Changing a nanobody against an acyltransferase

The target was an acyltransferase, possibly a single domain of it: MDHEAHGIKPDETRQLGEIGKAIIGKNAWVGNNVTILKNSEIGDNSIVATGSVVTGKFPANFIIGGIPANFIEEV

The starting binder was this nanobody, numbered sequentially along its chain: EVQLVESGGGLVQPGGSLRLSCAASGFTSSFNIRAWFRQAPGKEREFVAESFNGGNTFYGASVVGRFTMSRDDSKNTVYLQMNSLRAEDTAVYYCAAVDLGEVRGSYQYWGQGTLVTVSS

Predicted starting complex, target first:
């Protein structure tokens, strides 16, 4: 993974690989060293734990994390 | 303004334990992300642990299984229990925070640091 998605608020160490886009919701927080794969969606106000690999589509107002990222708790 | 004050650093023998504290004030919301980072001389700052409001905690690979982060929301304080300490754990330890009631970005607030020395 060479580069990560560039949301307004995410940590600058994230990189997105080549190909499709990822959607990062408004006011989402993305931790350090997160990888967001193509066609992933992170809903508004959601939080991605440091070190996670996100694949898939997640709704608003959740904390997700892990490799691969899964639901952890509601915000 | 959010303020973070670390304490509990010191000199400890290899295999020993130490508990760090980080008292906080000034959050505008009850939702906040708390973390510990560390920086050894000549090295880049390294992620140690982060904790979310529900108590879920994530750890850096170098400390998983040895360090435990916890929260006491009644005191606005987080802790880092460090067990089985090794010489490579020697570093200045920083607590950090994100105030989720404000503009959401990377870790915006940092303490001044507390030195942990593991001496063989």
């Amino acid at each position: 993974m060479d580069h990560e998605a560039h949301g307004i608020k995410p940590d600058e160490t994230r990189q997105l690989g080549e190909i499709g886009k990822a959607i990062i919701g408004k006011n989402a927080w993305v931790g350090n060293n997160v990888t967001i794969l193509k066609n992933s969606e992170i809903g508004d106000n959601s939080i991605v734990a440091t070190g996670s690999v996100v694949t898939g589509k997640f709704p608003a107002n959740f904390i997700i994390g892990g490799i691969p990222a899964n639901f952890i708790e509601e915000v | 303004e959010v303020q973070l004050v670390e304490s509990g650093g010191g000199l400890v023998q290899p295999g020993g334990s130490l508990r760090l504290s980080c008292a906080a004030s000034g959050f505008t919301s009850s939702f906040n992300i708390r973390a510990w980072f560390r920086q050894a001389p000549g090295k880049e700052r390294e992620f140690v642990a982060e904790s979310f409001n529900g108590g879920n905690t994530f750890y850096g690979a170098s400390v998983v299984g040895r360090f435990t982060m916890s929260r006491d929301d009644s005191k606005n304080t987080v802790y880092l229990q460090m067990n089985s300490l090794r010489a490579e754990d020697t570093a200045v330890y920083y607590c950090a925070a994100v105030d989720l009631g404000e503009v959401r970005g990377s870790y915006q607030y940092w303490g001044q640091g507390t030195l942990v020395t593991v001496s063989s």

All structures and binding outcomes described here were computed, not measured.

The first mutant carried V103S in the binder's CDR3, where Val103 had no steady contact with the target. The predicted effect was neutral, and the starting design remained the running best. Ser103 found no lasting partner either, which probably explains why a hydrophobic and a polar side chain served about equally well.

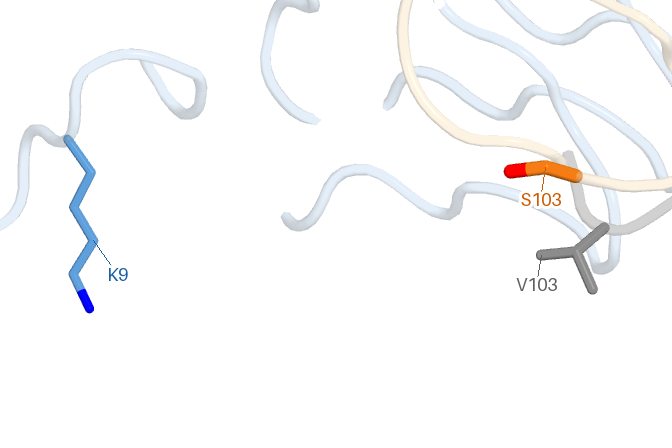
V103S near target Lys9, with the old side chain in gray, the new one in orange and the target in blue. Throughout, dashed lines are the polar contacts of just the one model drawn; the text counts only contacts that most of the models share.

L100N replaced a CDR3 leucine that lay against target Ile47. This change was predicted to diminish binding and was dropped. The mutant could not be placed reliably on the target, so its contacts were unknown. Asparagine is close to leucine in size but polar, and an isoleucine side chain offers its amide no hydrogen-bond partner, a plausible reason for the loss.

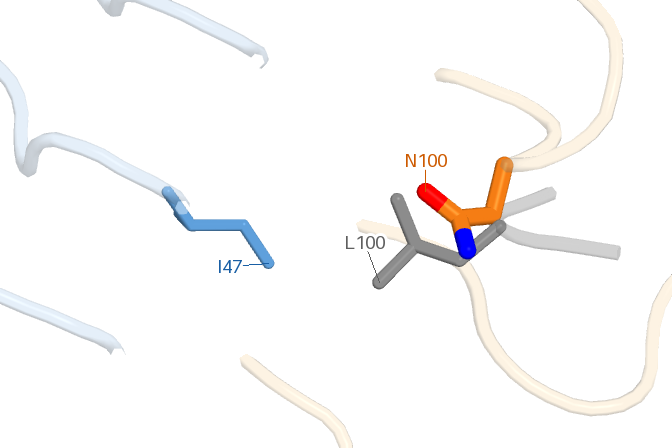
L100N beside target Ile47.

Next came N56H+G105S+S106G. In CDR2, Asn56 had touched target Ile72 and hydrogen-bonded to target Glu73. In CDR3, the backbone of Gly105 had bonded to target Trp29, while Ser106 only grazed target Lys9 and Trp29. The combination was predicted to boost binding and became the running best. His56 kept the Ile72 contact without the Glu73 bond, Ser105 settled against target Val30, and Gly106 took over the backbone bond to Trp29. Binder Gly106 and Arg104 also each formed a backbone-to-backbone hydrogen bond with Val30. Glycine's flexibility may have let the loop line up along the target's main chain, although no single change could be credited.

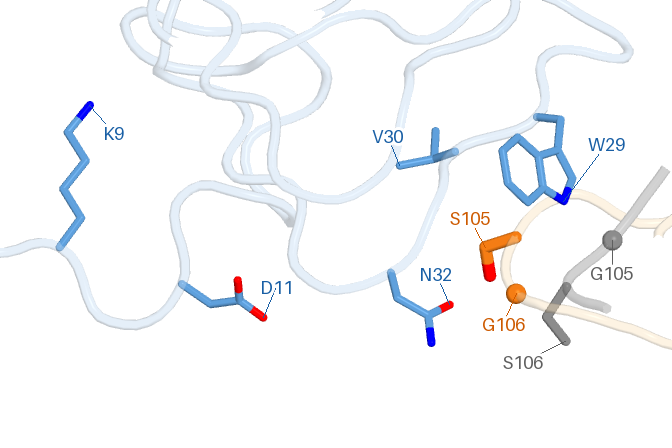
S106G and G105S with target Lys9, Asp11, Trp29, Val30 and Asn32.

F31V+G101P+G106P altered two loops. In the running best, CDR1 Phe31 rested on target Ile47, CDR3 Gly101 had no steady partner, and Gly106 bonded to target Trp29 and Val30. The predicted effect was negative, so all three changes were discarded. The binder shifted, with Val31 touching target Val75 and Pro101 still making no steady contact. Pro106 kept the Trp29 bond, but the binder's residues 104 to 106 all lost hold of Val30, and its Leu100 lost a contact with Trp29. Proline has no backbone NH to donate, which made Pro106 a reasonable suspect, though the other changes may have contributed.

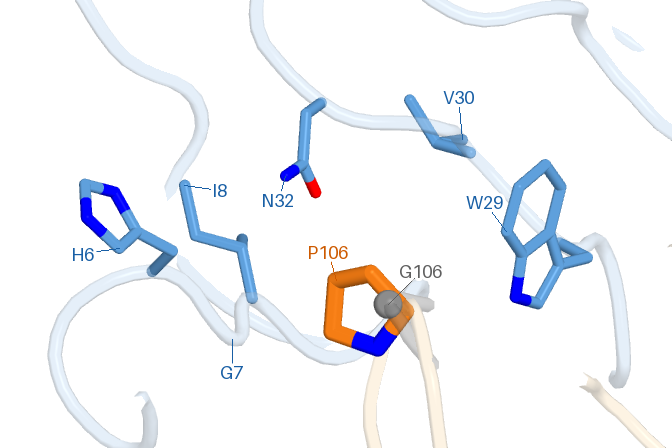
G106P with target His6, Gly7, Ile8, Trp29, Val30 and Asn32, the old binder overlaid on the new pose.

G54K added a long, positive side chain to CDR2, where the backbone of Gly54 had hydrogen-bonded to target Glu73. Predicted binding was essentially unchanged, and glycine stayed. Lys54 lay along Glu73 and bonded to the backbone of target Glu74. One hydrogen bond had apparently been traded for another, with no salt bridge seen despite the acidic neighbors.

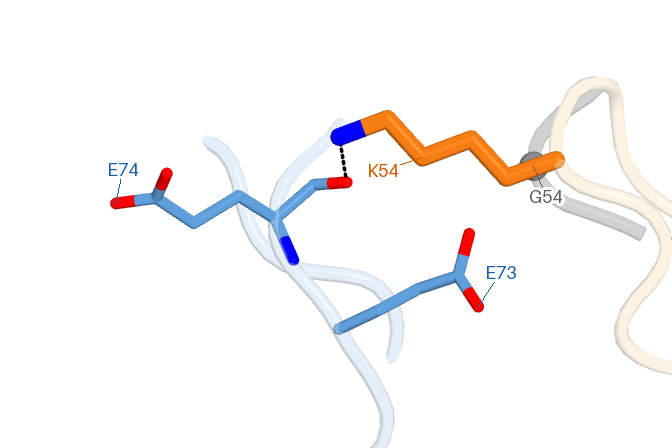
G54K with target Glu73 and Glu74, the old binder overlaid on the new pose.

F52L concerned the CDR2 phenylalanine that covered a hydrophobic patch formed by target Ile47, Ala49 and Ile63. The mutant was predicted to diminish binding and was set aside. Leu52 reached the same three residues, so the contacts alone did not explain the result. A smaller, branched side chain may have covered the patch less snugly than a flat ring.

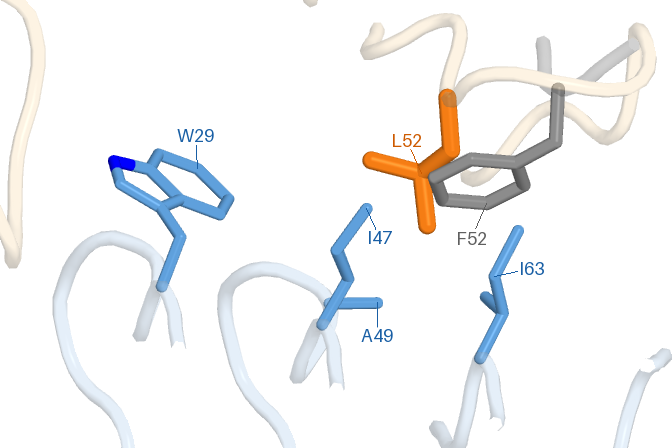
F52L with target Trp29, Ile47, Ala49 and Ile63.

R104D reversed the charge of a CDR3 residue that held target Val30 through its backbone. The predicted effect was neutral, and Arg104 was retained. Asp104 made the same bond, suggesting that the main chain mattered more here than the charge.

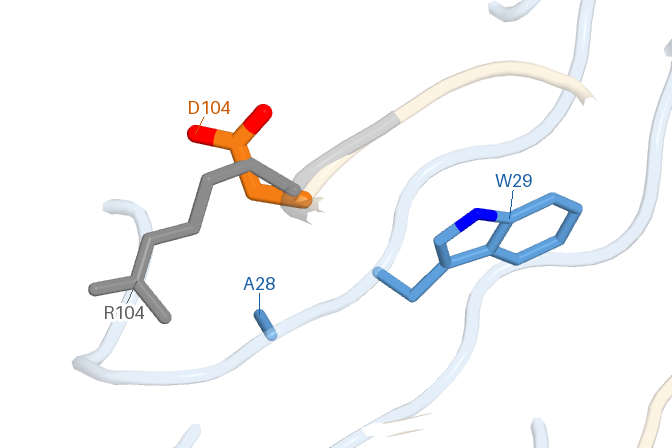
R104D with target Ala28 and Trp29, the old binder overlaid on the new pose.

F58N removed a CDR2 ring that had lain against target Ala49, Gly65 and Ile72. This change was predicted to boost binding, and the mutant became the running best. Asn58 hydrogen-bonded to the backbone of target Thr50. Exposed main chain can offer an amide a polar partner that a phenyl ring cannot use, and this bond may have outweighed the lost packing.

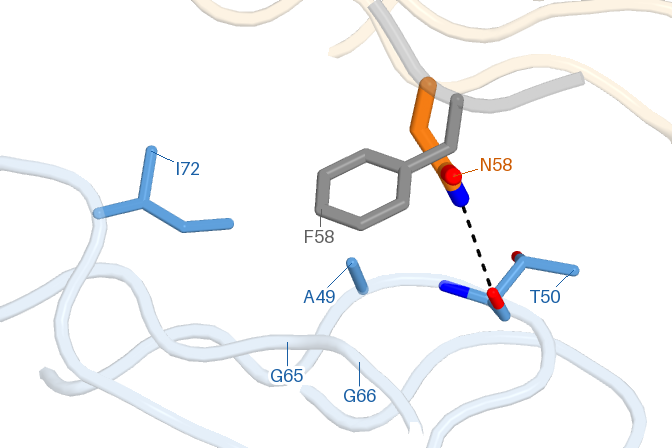
F58N with target Ala49, Thr50, Gly65, Gly66 and Ile72.

F52W enlarged the binder's ring over target Ile47, Ala49 and Ile63. Its predicted effect was negative, so Phe52 stayed. Trp52 touched Ala49 and Ile63 but no longer Ile47. Taken with the leucine mutant, this suggested that the patch called for a particular shape, and that being hydrophobic or large was not enough.

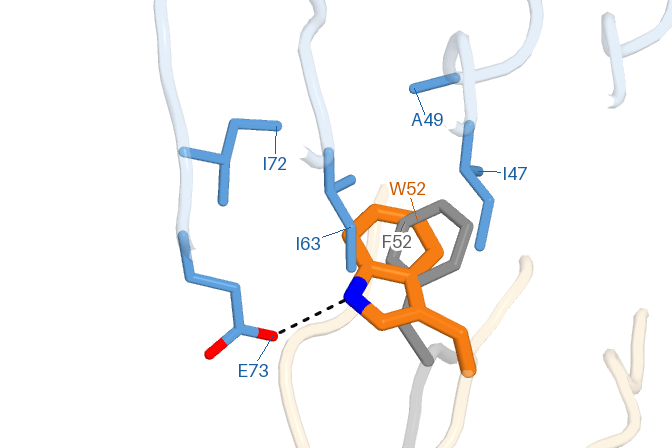
F52W with target Ile47, Ala49, Ile63, Ile72 and Glu73.

G106V put a branched side chain on the CDR3 residue whose backbone bonded to target Trp29 and Val30. It was predicted to diminish binding sharply and was not kept. Val106 preserved the Trp29 bond, but both it and binder Arg104 lost their bonds to Val30. Those bonds had now been absent with serine, proline and valine at 106, so the close approach of the two backbones probably depended on glycine's small size or flexibility.

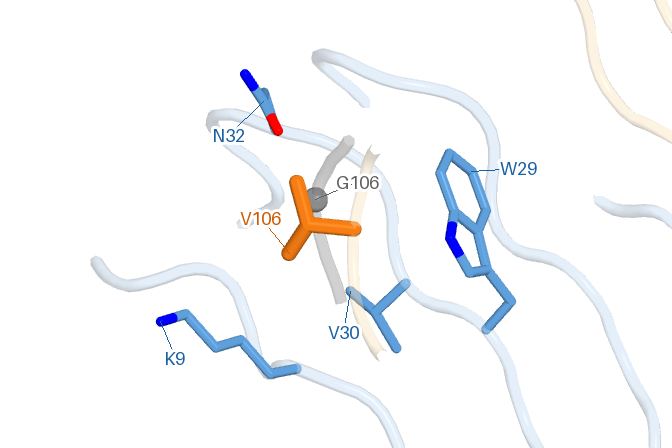
G106V with target Lys9, Trp29, Val30 and Asn32.

S105D changed the neighboring CDR3 serine, which sat against target Val30. The predicted effect was negative, and the serine remained. Asp105 touched target His3 instead of Val30. A carboxylate is costly to shield from water, which may have made it a poor fit beside the valine.

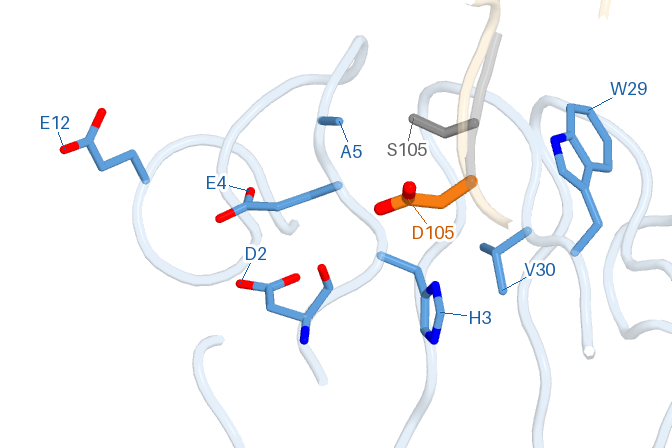
S105D with target Asp2, His3, Glu4, Ala5, Glu12, Trp29 and Val30.

R104F exchanged charge for an aromatic ring in CDR3. In the running best, Arg104 bonded to the backbone of target Gly25 as well as that of Val30. Predicted binding stayed about level, and the change was not adopted. The pose shifted and Phe104 met target Ile24, giving up the Gly25 bond but keeping the one to Val30. Three very different side chains had now preserved that main-chain bond, the likely source of this position's tolerance.

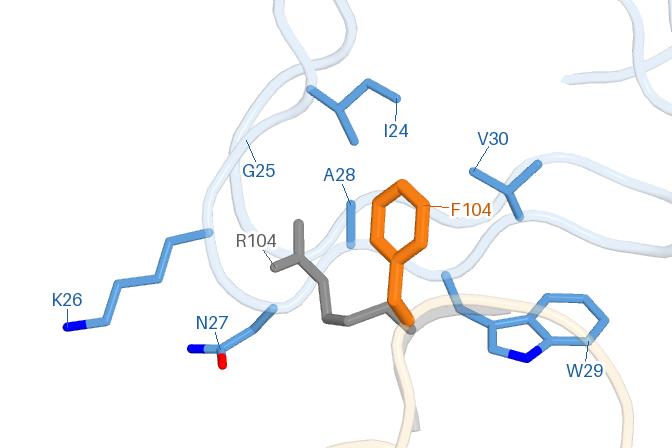
R104F with target Ile24, Gly25, Lys26, Asn27, Ala28, Trp29 and Val30.

N53P changed a CDR2 asparagine with no steady target contact. The mutant was predicted to boost binding and took over as the running best. Pro53 only brushed target Ile47, Ile63 and Glu73, hardly enough to explain the gain. Because proline restricts the backbone, it may have steadied the loop that presented binder Phe52.

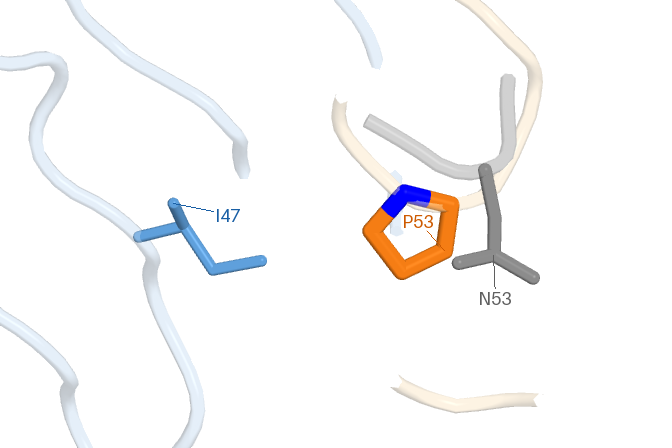
N53P near target Ile47.

In G54K+V98I+Y107F, CDR2 Gly54 had been only lightly touching target Glu73, while CDR3 Val98 and Tyr107 both leaned on target Trp29. Together the changes were predicted to diminish binding, and none was carried forward. Lys54 likewise just grazed Glu73, Ile98 and Phe107 stayed on Trp29, and Phe107 also reached target Asn32. These contacts revealed no clear cause. G54K had been neutral in an earlier design, which hinted at the added bulk at 98 or the missing hydroxyl at 107, but neither was tested alone.

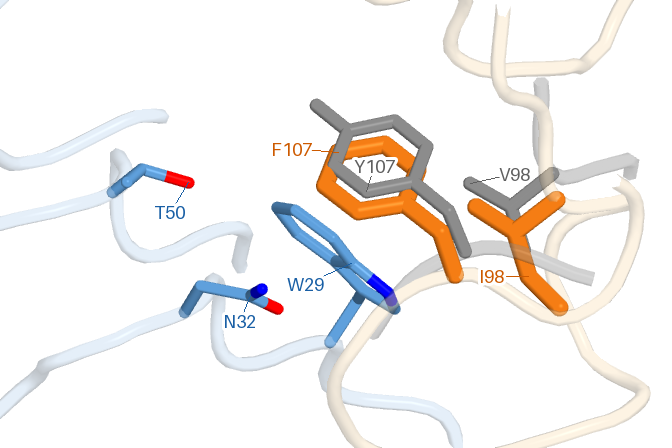
Y107F and V98I with target Trp29, Asn32 and Thr50.

E50R+R104W+S105R introduced three large side chains. The binder's CDR2 Glu50 had touched target Thr50 and hydrogen-bonded to both its side chain and its backbone, while CDR3 Arg104 and Ser105 engaged target Val30. The predicted effect was strongly negative, and the running best stood. No dependable pose emerged. Since position 104 had tolerated a ring, likelier causes were the loss of glutamate's hydrogen-bond acceptors or crowding at 105, though the changes could not be separated.

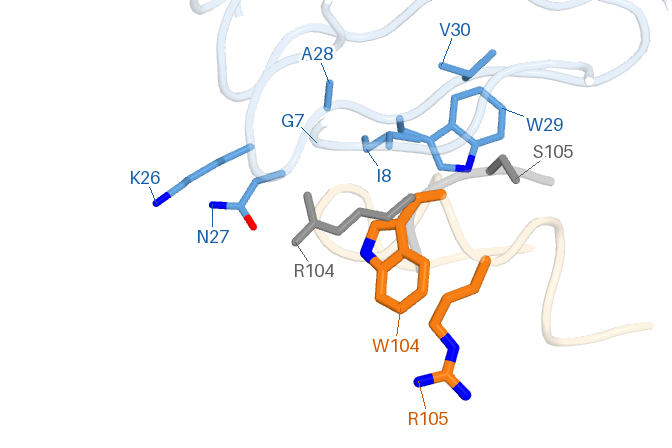
R104W and S105R with target Gly7, Ile8 and Lys26 through Val30, the mutant overlaid on the earlier design's pose.

F52N placed a small polar amide where the binder's phenylalanine covered target Ile47, Ala49 and Ile63. It was predicted to diminish binding severely and was discarded. This mutant also had no reliable placement on the target. Asparagine offered neither the shape nor the hydrophobicity of the ring, which might explain why it fared worse than leucine or tryptophan.

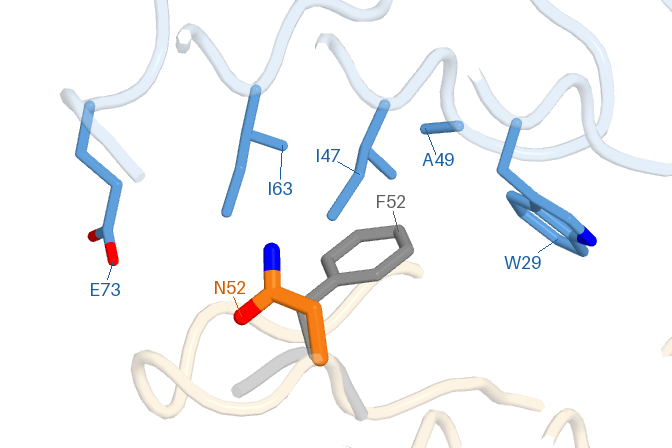
F52N with target Trp29, Ile47, Ala49, Ile63 and Glu73, the mutant overlaid on the earlier design's pose.

The overall best design carried N53P+N56H+F58N+G105S+S106G. Its predicted binding was far better than that of the starting nanobody, although the modelled interface was only moderately certain.

Its sequence was: EVQLVESGGGLVQPGGSLRLSCAASGFTSSFNIRAWFRQAPGKEREFVAESFPGGHTNYGASVVGRFTMSRDDSKNTVYLQMNSLRAEDTAVYYCAAVDLGEVRSGYQYWGQGTLVTVSS

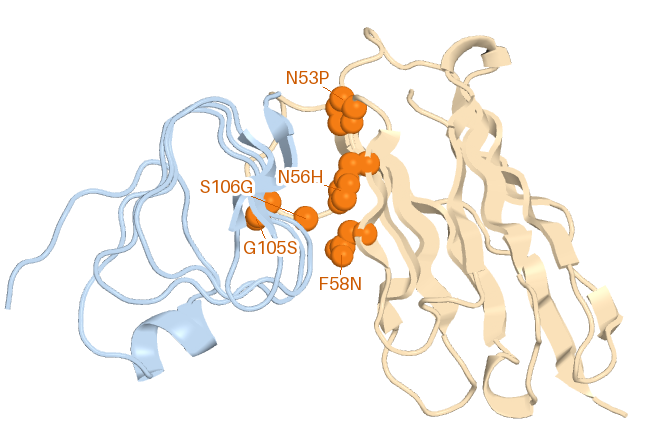
The final complex, with the target in pale blue, the binder in pale orange and the side chains that differ from the start as orange spheres.

The predictions favored a binder that combined fitted hydrophobic packing with hydrogen bonds to the target's main chain. The target's Ile47, Ala49 and Ile63 patch was best served by Phe52, with proline beside it at 53. Target Trp29 was surrounded by binder Ile33, Val98, Leu100 and Tyr107. Target Thr50 suited the polar groups of binder Glu50 and Asn58, along with packing from framework Phe47. Binder Phe31 and His56 added contacts with target Val75 and Ile72. Along target Val30, the preferred arrangement was glycine at binder position 106, a small uncharged serine at 105 and a backbone bond from 104, whose side chain could vary, as could that of 103.

The predictions argued against leucine, tryptophan and especially asparagine at 52, a polar amide at 100, a negative charge at 105, and a side chain at 106 that disturbs the backbone pairing. Arginine at 50 or 105 and substitutions at 98 and 107 also called for caution, though that evidence came only from combined changes.